# Mutations in a minibinder against Peptidase M15A

Target, Peptidase M15A: MQLTPHFSMEEVTESEYAVRYGIDNQTTDEHILANIKVAALGMEQVRMLLGHPCKINSWLRVEELEKIAAHKDYIGWCKRRTLSVDDASWFMYFTRKGHPKGYCIDFTCRLFGTPAEVVAKIRASGIRYDQLICEGTWVHISFAPAMRGEVLTATFIKGEPSYTTEA

Starting minibinder: MTEIEKKLVPLFKKELKEEKEKKGKLSNYEVIDIIMVVIQKIDPGADQDAREDFIELLFKIYQQ

Every structure and binding outcome here was computed by a model, and none was measured in an experiment.

## Ile55 to Thr and Phe59 to Leu

The first candidate changed Ile55 to Thr and Phe59 to Leu in the binder's third helix, and it ranked lower than the starting design. Both mutations reduced hydrophobic bulk, but neither design could be placed reliably on the target, so no contact explained the drop.

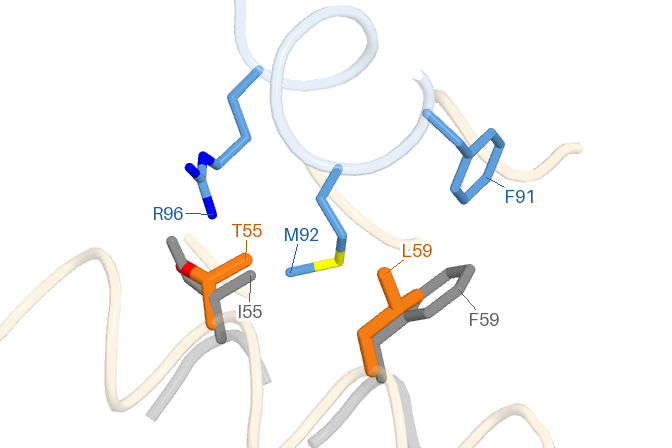
Ile55 to Thr and Phe59 to Leu with target Phe91, Met92 and Arg96; old side chains are gray, new ones orange and target residues blue. Dashes in these pictures mark polar contacts in a single prediction; only those that persist from model to model count as bonds in the text.

## Glu30 to Asn and Asp33 to Trp

Changing Glu30 to Asn and Asp33 to Trp in the second helix weakened predicted binding. The pair removed negative charge and added a bulky ring, but the binding mode remained uncertain and the cause was unclear. The starting design stayed the incumbent, the best so far.

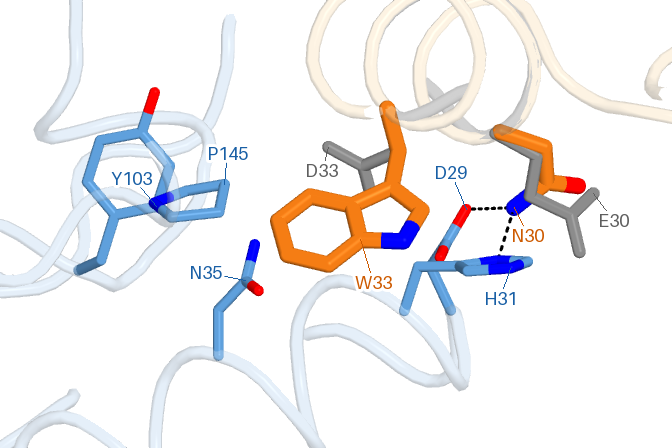
Glu30 to Asn and Asp33 to Trp with target Asp29, His31, Tyr103 and Pro145, the old binder overlaid on the new pose.

## Ser27 to Pro

With Ser27 to Pro, the binder was more likely to bind, by the model, and became the incumbent. It now had a defined position on the target, with Pro27, in the loop before the second helix, resting against target His31. Proline restricts the backbone, so it may have steadied the loop while supplying a nonpolar surface for the histidine ring.

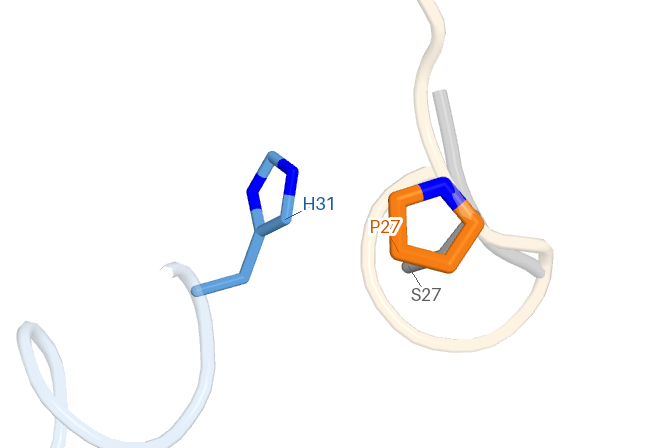
Ser27 to Pro with target His31.

## Met36 to Ala

Met36 to Ala, in the second helix, strengthened predicted binding and was carried forward. Both side chains only grazed target Ala146, but binder Arg51 gained packing against target Arg148. Trimming a long side chain that contributed little contact may have let its neighbours settle more comfortably.

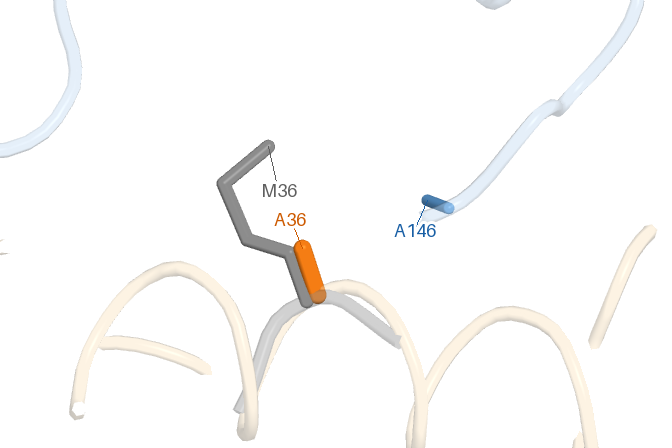
Met36 to Ala with target Ala146.

## Gln40 to Arg and Phe59 to Leu

The candidate combining Gln40 to Arg with Phe59 to Leu ranked far lower. In the incumbent, Gln40 in the second helix lay against target Ala146 and Arg148, while Phe59 met target Phe91 and Met92. The candidate had no reliable binding mode. Arg40 could have been repelled by Arg148, and leucine could have covered the hydrophobic patch less well, but the effects were not separable.

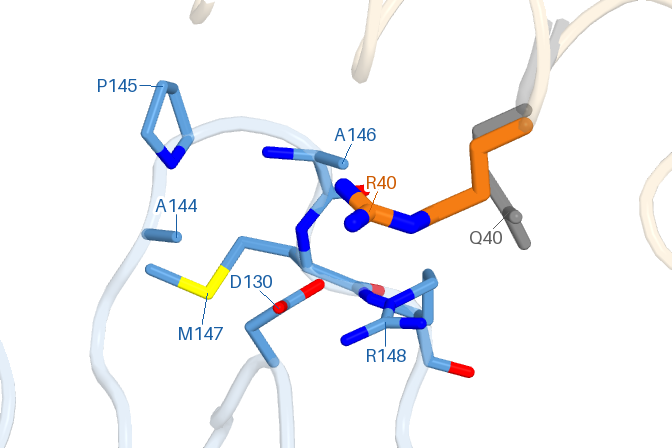
Gln40 to Arg with target Pro145, Ala146 and Arg148, the candidate overlaid on the earlier design's pose.

## Pro27 to Ser

Reverting Pro27 to Ser gave what was expected to be a weaker binder. Serine did not maintain the contact with target His31, and nearby binder Tyr29 lost its backbone hydrogen bond to target Lys101. This supported the idea that proline organized the start of the second helix, and Pro27 stayed.

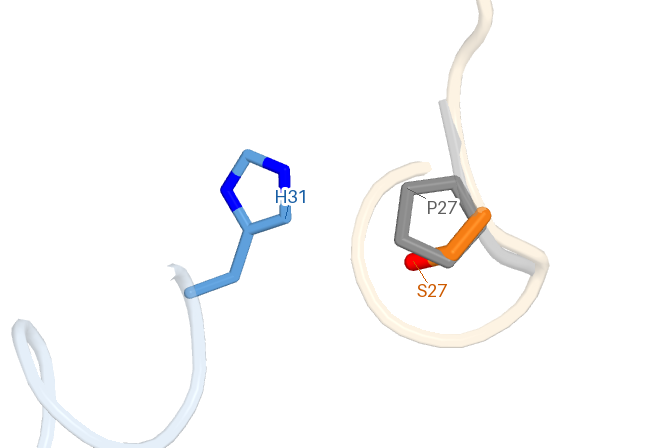
Pro27 to Ser with target His31.

## Glu52 to Met

Predicted binding was much weaker after Glu52 to Met in the third helix. The glutamate had packed among target Trp77, Arg81 and Arg96, with a hydrogen bond to Trp77 and a salt bridge to Arg96. Methionine still touched Trp77 and Arg81 but made neither polar interaction. This positively charged site apparently needed a carboxylate, and a side chain of similar length was no substitute.

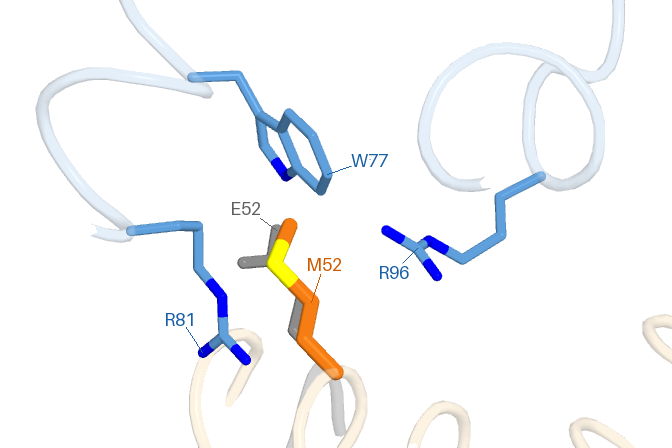
Glu52 to Met with target Trp77, Arg81 and Arg96.

## Ala36 to Leu and Ile55 to Trp

Ala36 to Leu together with Ile55 to Trp made the candidate far less likely to bind, by the model. Ala36 had skimmed target Ala146 and Ile55 had leaned on target Arg96, but the mutant could not be positioned with confidence. Crowding was plausible, since both residues grew and alanine had already outranked methionine at 36, though either mutation could have been responsible.

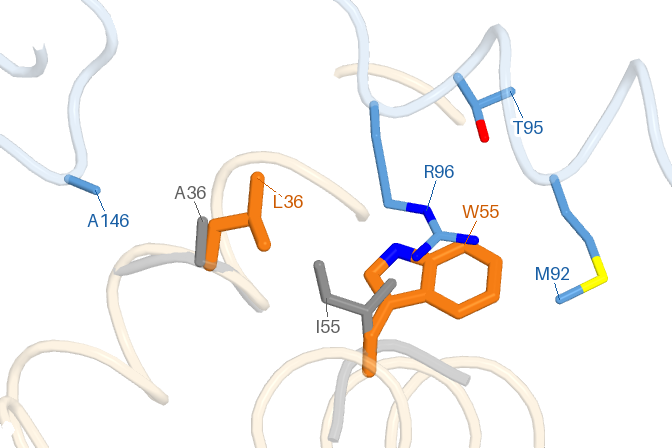
Ala36 to Leu and Ile55 to Trp with target Met92, Thr95, Arg96 and Ala146.

## Glu30 to Met and Glu56 to Asp

Glu30 to Met plus Glu56 to Asp ranked higher, making this candidate the incumbent. Met30 gave up the glutamate's hydrogen bond to target His31 but kept the packing, suggesting that nonpolar contact sufficed there. In the third helix, Glu56 had formed a salt bridge with target Arg81, whereas Asp56 paired with both Arg81 and Arg96. The shorter acid may have sat better between the arginines, although Met30 could also have produced the gain.

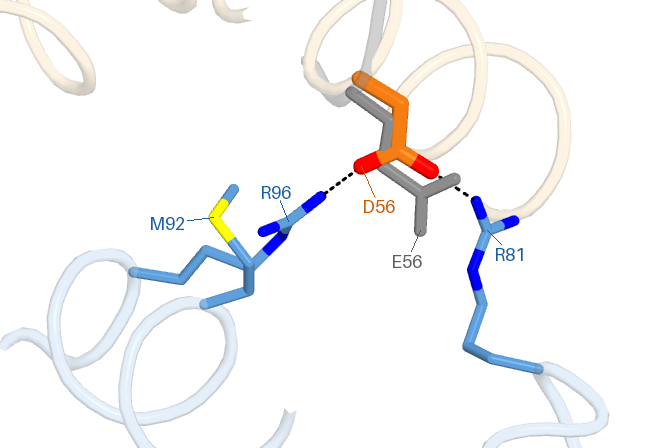
Glu56 to Asp with target Arg81, Met92 and Arg96.

## Phe59 to Trp

Phe59 to Trp left predicted binding about the same. Tryptophan lay against target Phe91 and Met92 just as phenylalanine had. The patch seemed to accept either aromatic ring without rewarding the larger one, and the incumbent kept Phe59.

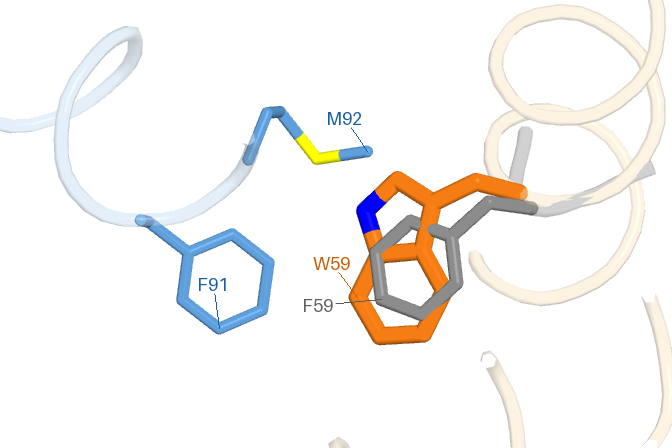
Phe59 to Trp with target Phe91 and Met92.

## Asn28 to His and Asp49 to Ser

A candidate with Asn28 to His and Asp49 to Ser ranked roughly level with the incumbent and was not kept. His28, at the start of the second helix, preserved the packing on target Phe91. Ser49, in the third, lost only a marginal contact with target Arg81.

Elsewhere, binder Glu52 gained a salt bridge to Arg81, while packing was lost between binder Gln40 and target Ala146, binder Arg51 and target Arg148, and Glu52 and target Arg96. These shifts may have offset one another.

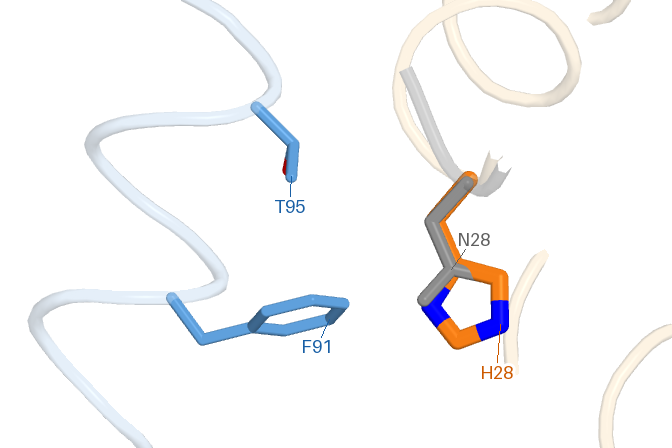
Asn28 to His with target Phe91 and Thr95.

## Asp56 to Tyr

Asp56 to Tyr was expected to be a weaker binder. The salt bridges to target Arg81 and Arg96 gave way to a glancing contact with target Met92. Binder Glu52 picked up a salt bridge to Arg81, but this apparently did not make up for removing an acid from between the arginines.

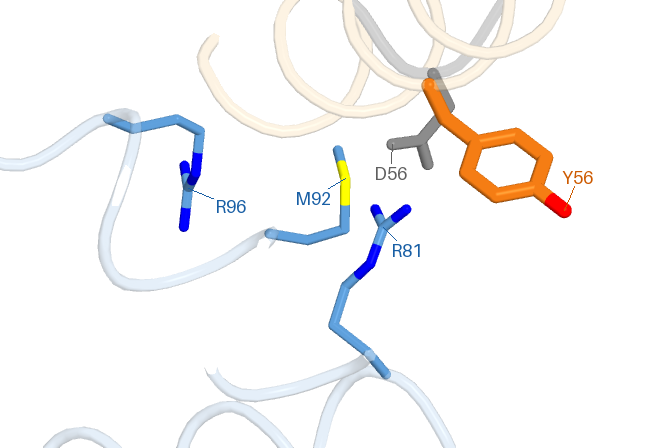
Asp56 to Tyr with target Arg81, Met92 and Arg96.

## Arg51 to Glu

Arg51 to Glu, in the third helix, made predicted binding far weaker. Arg51 had packed against target Arg148 despite their like charges, and with glutamate the binder lost its well-defined placement. That contact did not explain the result, since simple charge matching would have favored the acid. Arginines can stack against each other, so the packing may have mattered more than the repulsion.

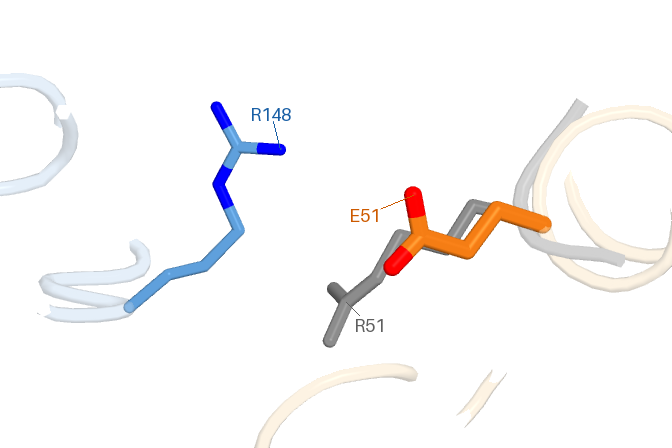
Arg51 to Glu with target Arg148, the candidate overlaid on the earlier design's pose.

## Asn28 to Val and Tyr29 to Leu

By the model, Asn28 to Val with Tyr29 to Leu was less likely to bind. Val28 still met target Phe91. Binder Tyr29 had hydrogen bonded to target Asp29, packed against target His31, Ile32 and Lys101, and made a backbone hydrogen bond to Lys101. Leu29 only packed against target Thr95 and Lys101, while binder Glu52 gained packing on target Trp77. Losing the tyrosine's ring and hydroxyl was the likelier cause, though it was not tested alone.

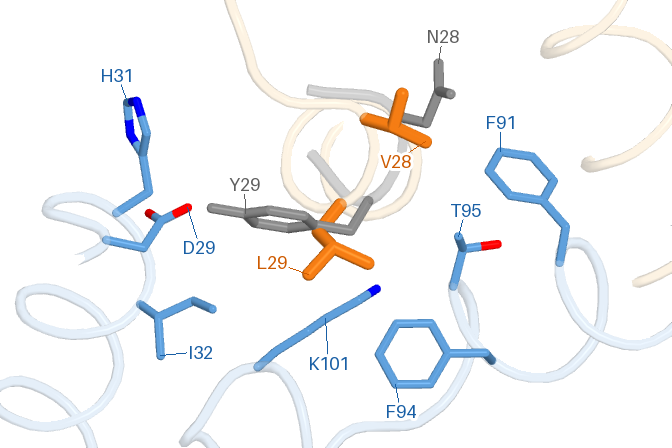
Asn28 to Val and Tyr29 to Leu with target Asp29, His31, Ile32, Phe91, Thr95 and Lys101.

## Ile55 to Thr

Ile55 to Thr on its own made little difference to the ranking, and Ile55 was retained. Threonine, also branched at its beta carbon, kept the packing on target Arg96. Binder Glu52 traded its salt bridge and packing with Arg96 for a salt bridge to target Arg81, packing on target Trp77 and a backbone hydrogen bond with Arg96. The acid seemed able to switch arginine partners at little cost.

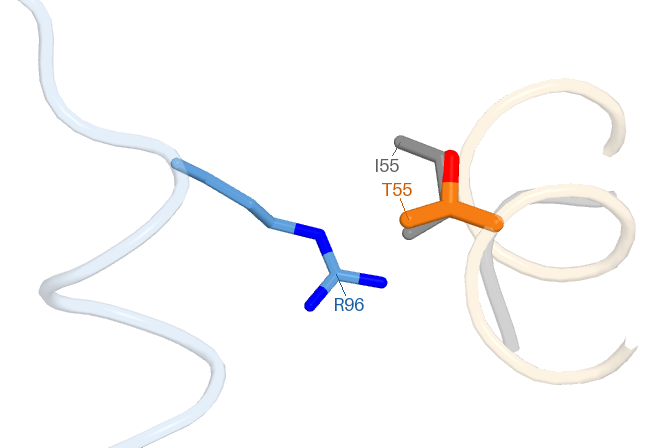
Ile55 to Thr with target Arg96.

## Asp49 to Tyr

Predicted binding was essentially unchanged by Asp49 to Tyr, so the incumbent stood. Asp49 had only brushed target Arg81, and tyrosine found no consistent partner, as would suit a peripheral position. Binder Arg51 and Glu52 gained salt bridges to target Glu150 and Arg81, respectively. Meanwhile Glu52 stopped packing on target Arg96, and binder Asp53 lost its salt bridge to Arg81.

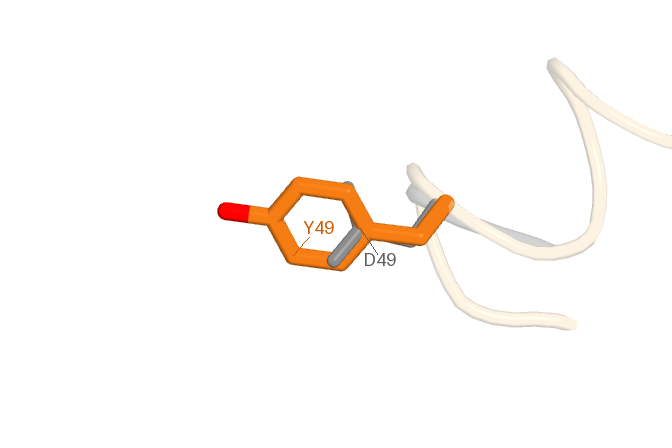
Asp49 to Tyr, with no target residue close enough to be drawn.

## Asp43 to Lys and Glu52 to Asp

Asp43 to Lys with Glu52 to Asp gave stronger predicted binding and replaced the incumbent. Position 43, in the loop after the second helix, made no lasting target contact as either residue. Asp52 kept the hydrogen bond to target Trp77, the packing on Arg81 and the salt bridge to Arg96, and exchanged packing on Arg96 for a backbone hydrogen bond with it. Binder Arg51 also gained a salt bridge to target Glu150. The shorter acid may have fitted better, but an indirect contribution from Lys43 could not be excluded.

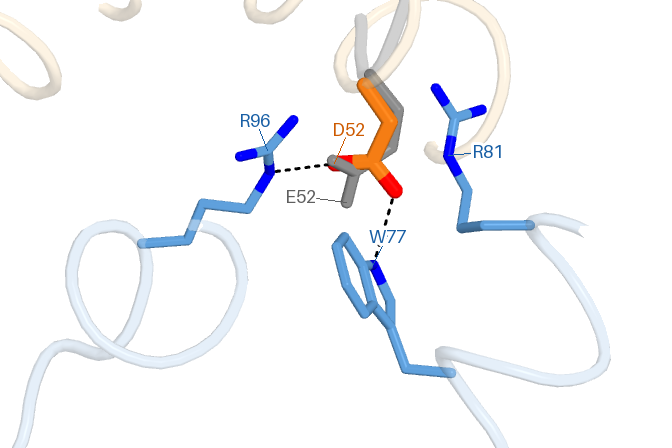
Glu52 to Asp with target Trp77, Arg81 and Arg96.

## The resulting design

That last candidate was the best overall, ranking far higher than the start and with a confidently predicted interface. It carried Ser27 to Pro, Glu30 to Met, Met36 to Ala, Asp43 to Lys, Glu52 to Asp and Glu56 to Asp.

Final minibinder: MTEIEKKLVPLFKKELKEEKEKKGKLPNYMVIDIIAVVIQKIKPGADQDARDDFIDLLFKIYQQ

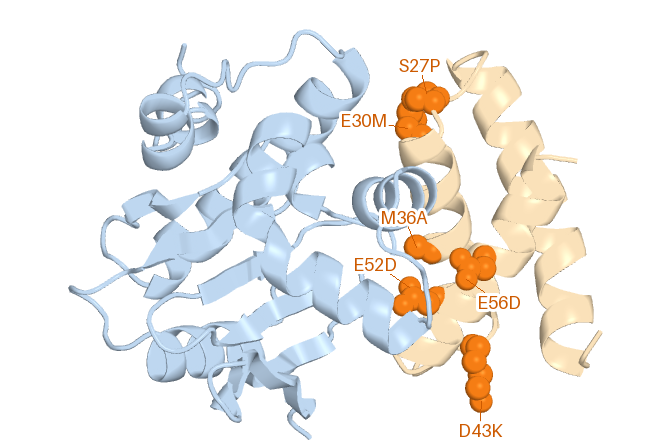
The final complex, with the target pale blue, the binder pale orange and side chains that differ from the start as orange spheres.

## What this target wants from a binder

The predictions favored acids at binder positions 52 and 56, facing target Arg81 and Arg96, with Asp52 also hydrogen bonding to target Trp77 and binder Asp53 pairing with Arg81. Alongside them, they favored Arg51 near target Arg148 and Glu150, and accepted Ile or Thr at 55 and Phe or Trp at 59.

Around the second helix, the model preferred Pro27 against target His31, a small residue at 36 and, less certainly, Tyr29 reaching target Asp29 and Lys101. Met30 also packed on His31. Binder Asp33 formed a salt bridge with Lys101 and a hydrogen bond with target Tyr103. Further packing came from binder Asn28 on target Phe91, binder Ile32 on target Thr95 and Arg96, binder Val37 on target Pro145, and binder Gln40 on target Ala146 and Arg148, though none of these was mutated alone. Position 49 tolerated very different side chains.

The predictions argued most clearly against Met at 52, Tyr at 56, Glu at 51 and Ser at 27. Leu36 with Trp55, and Arg40 with Leu59, were also strongly disfavored, but only as pairs.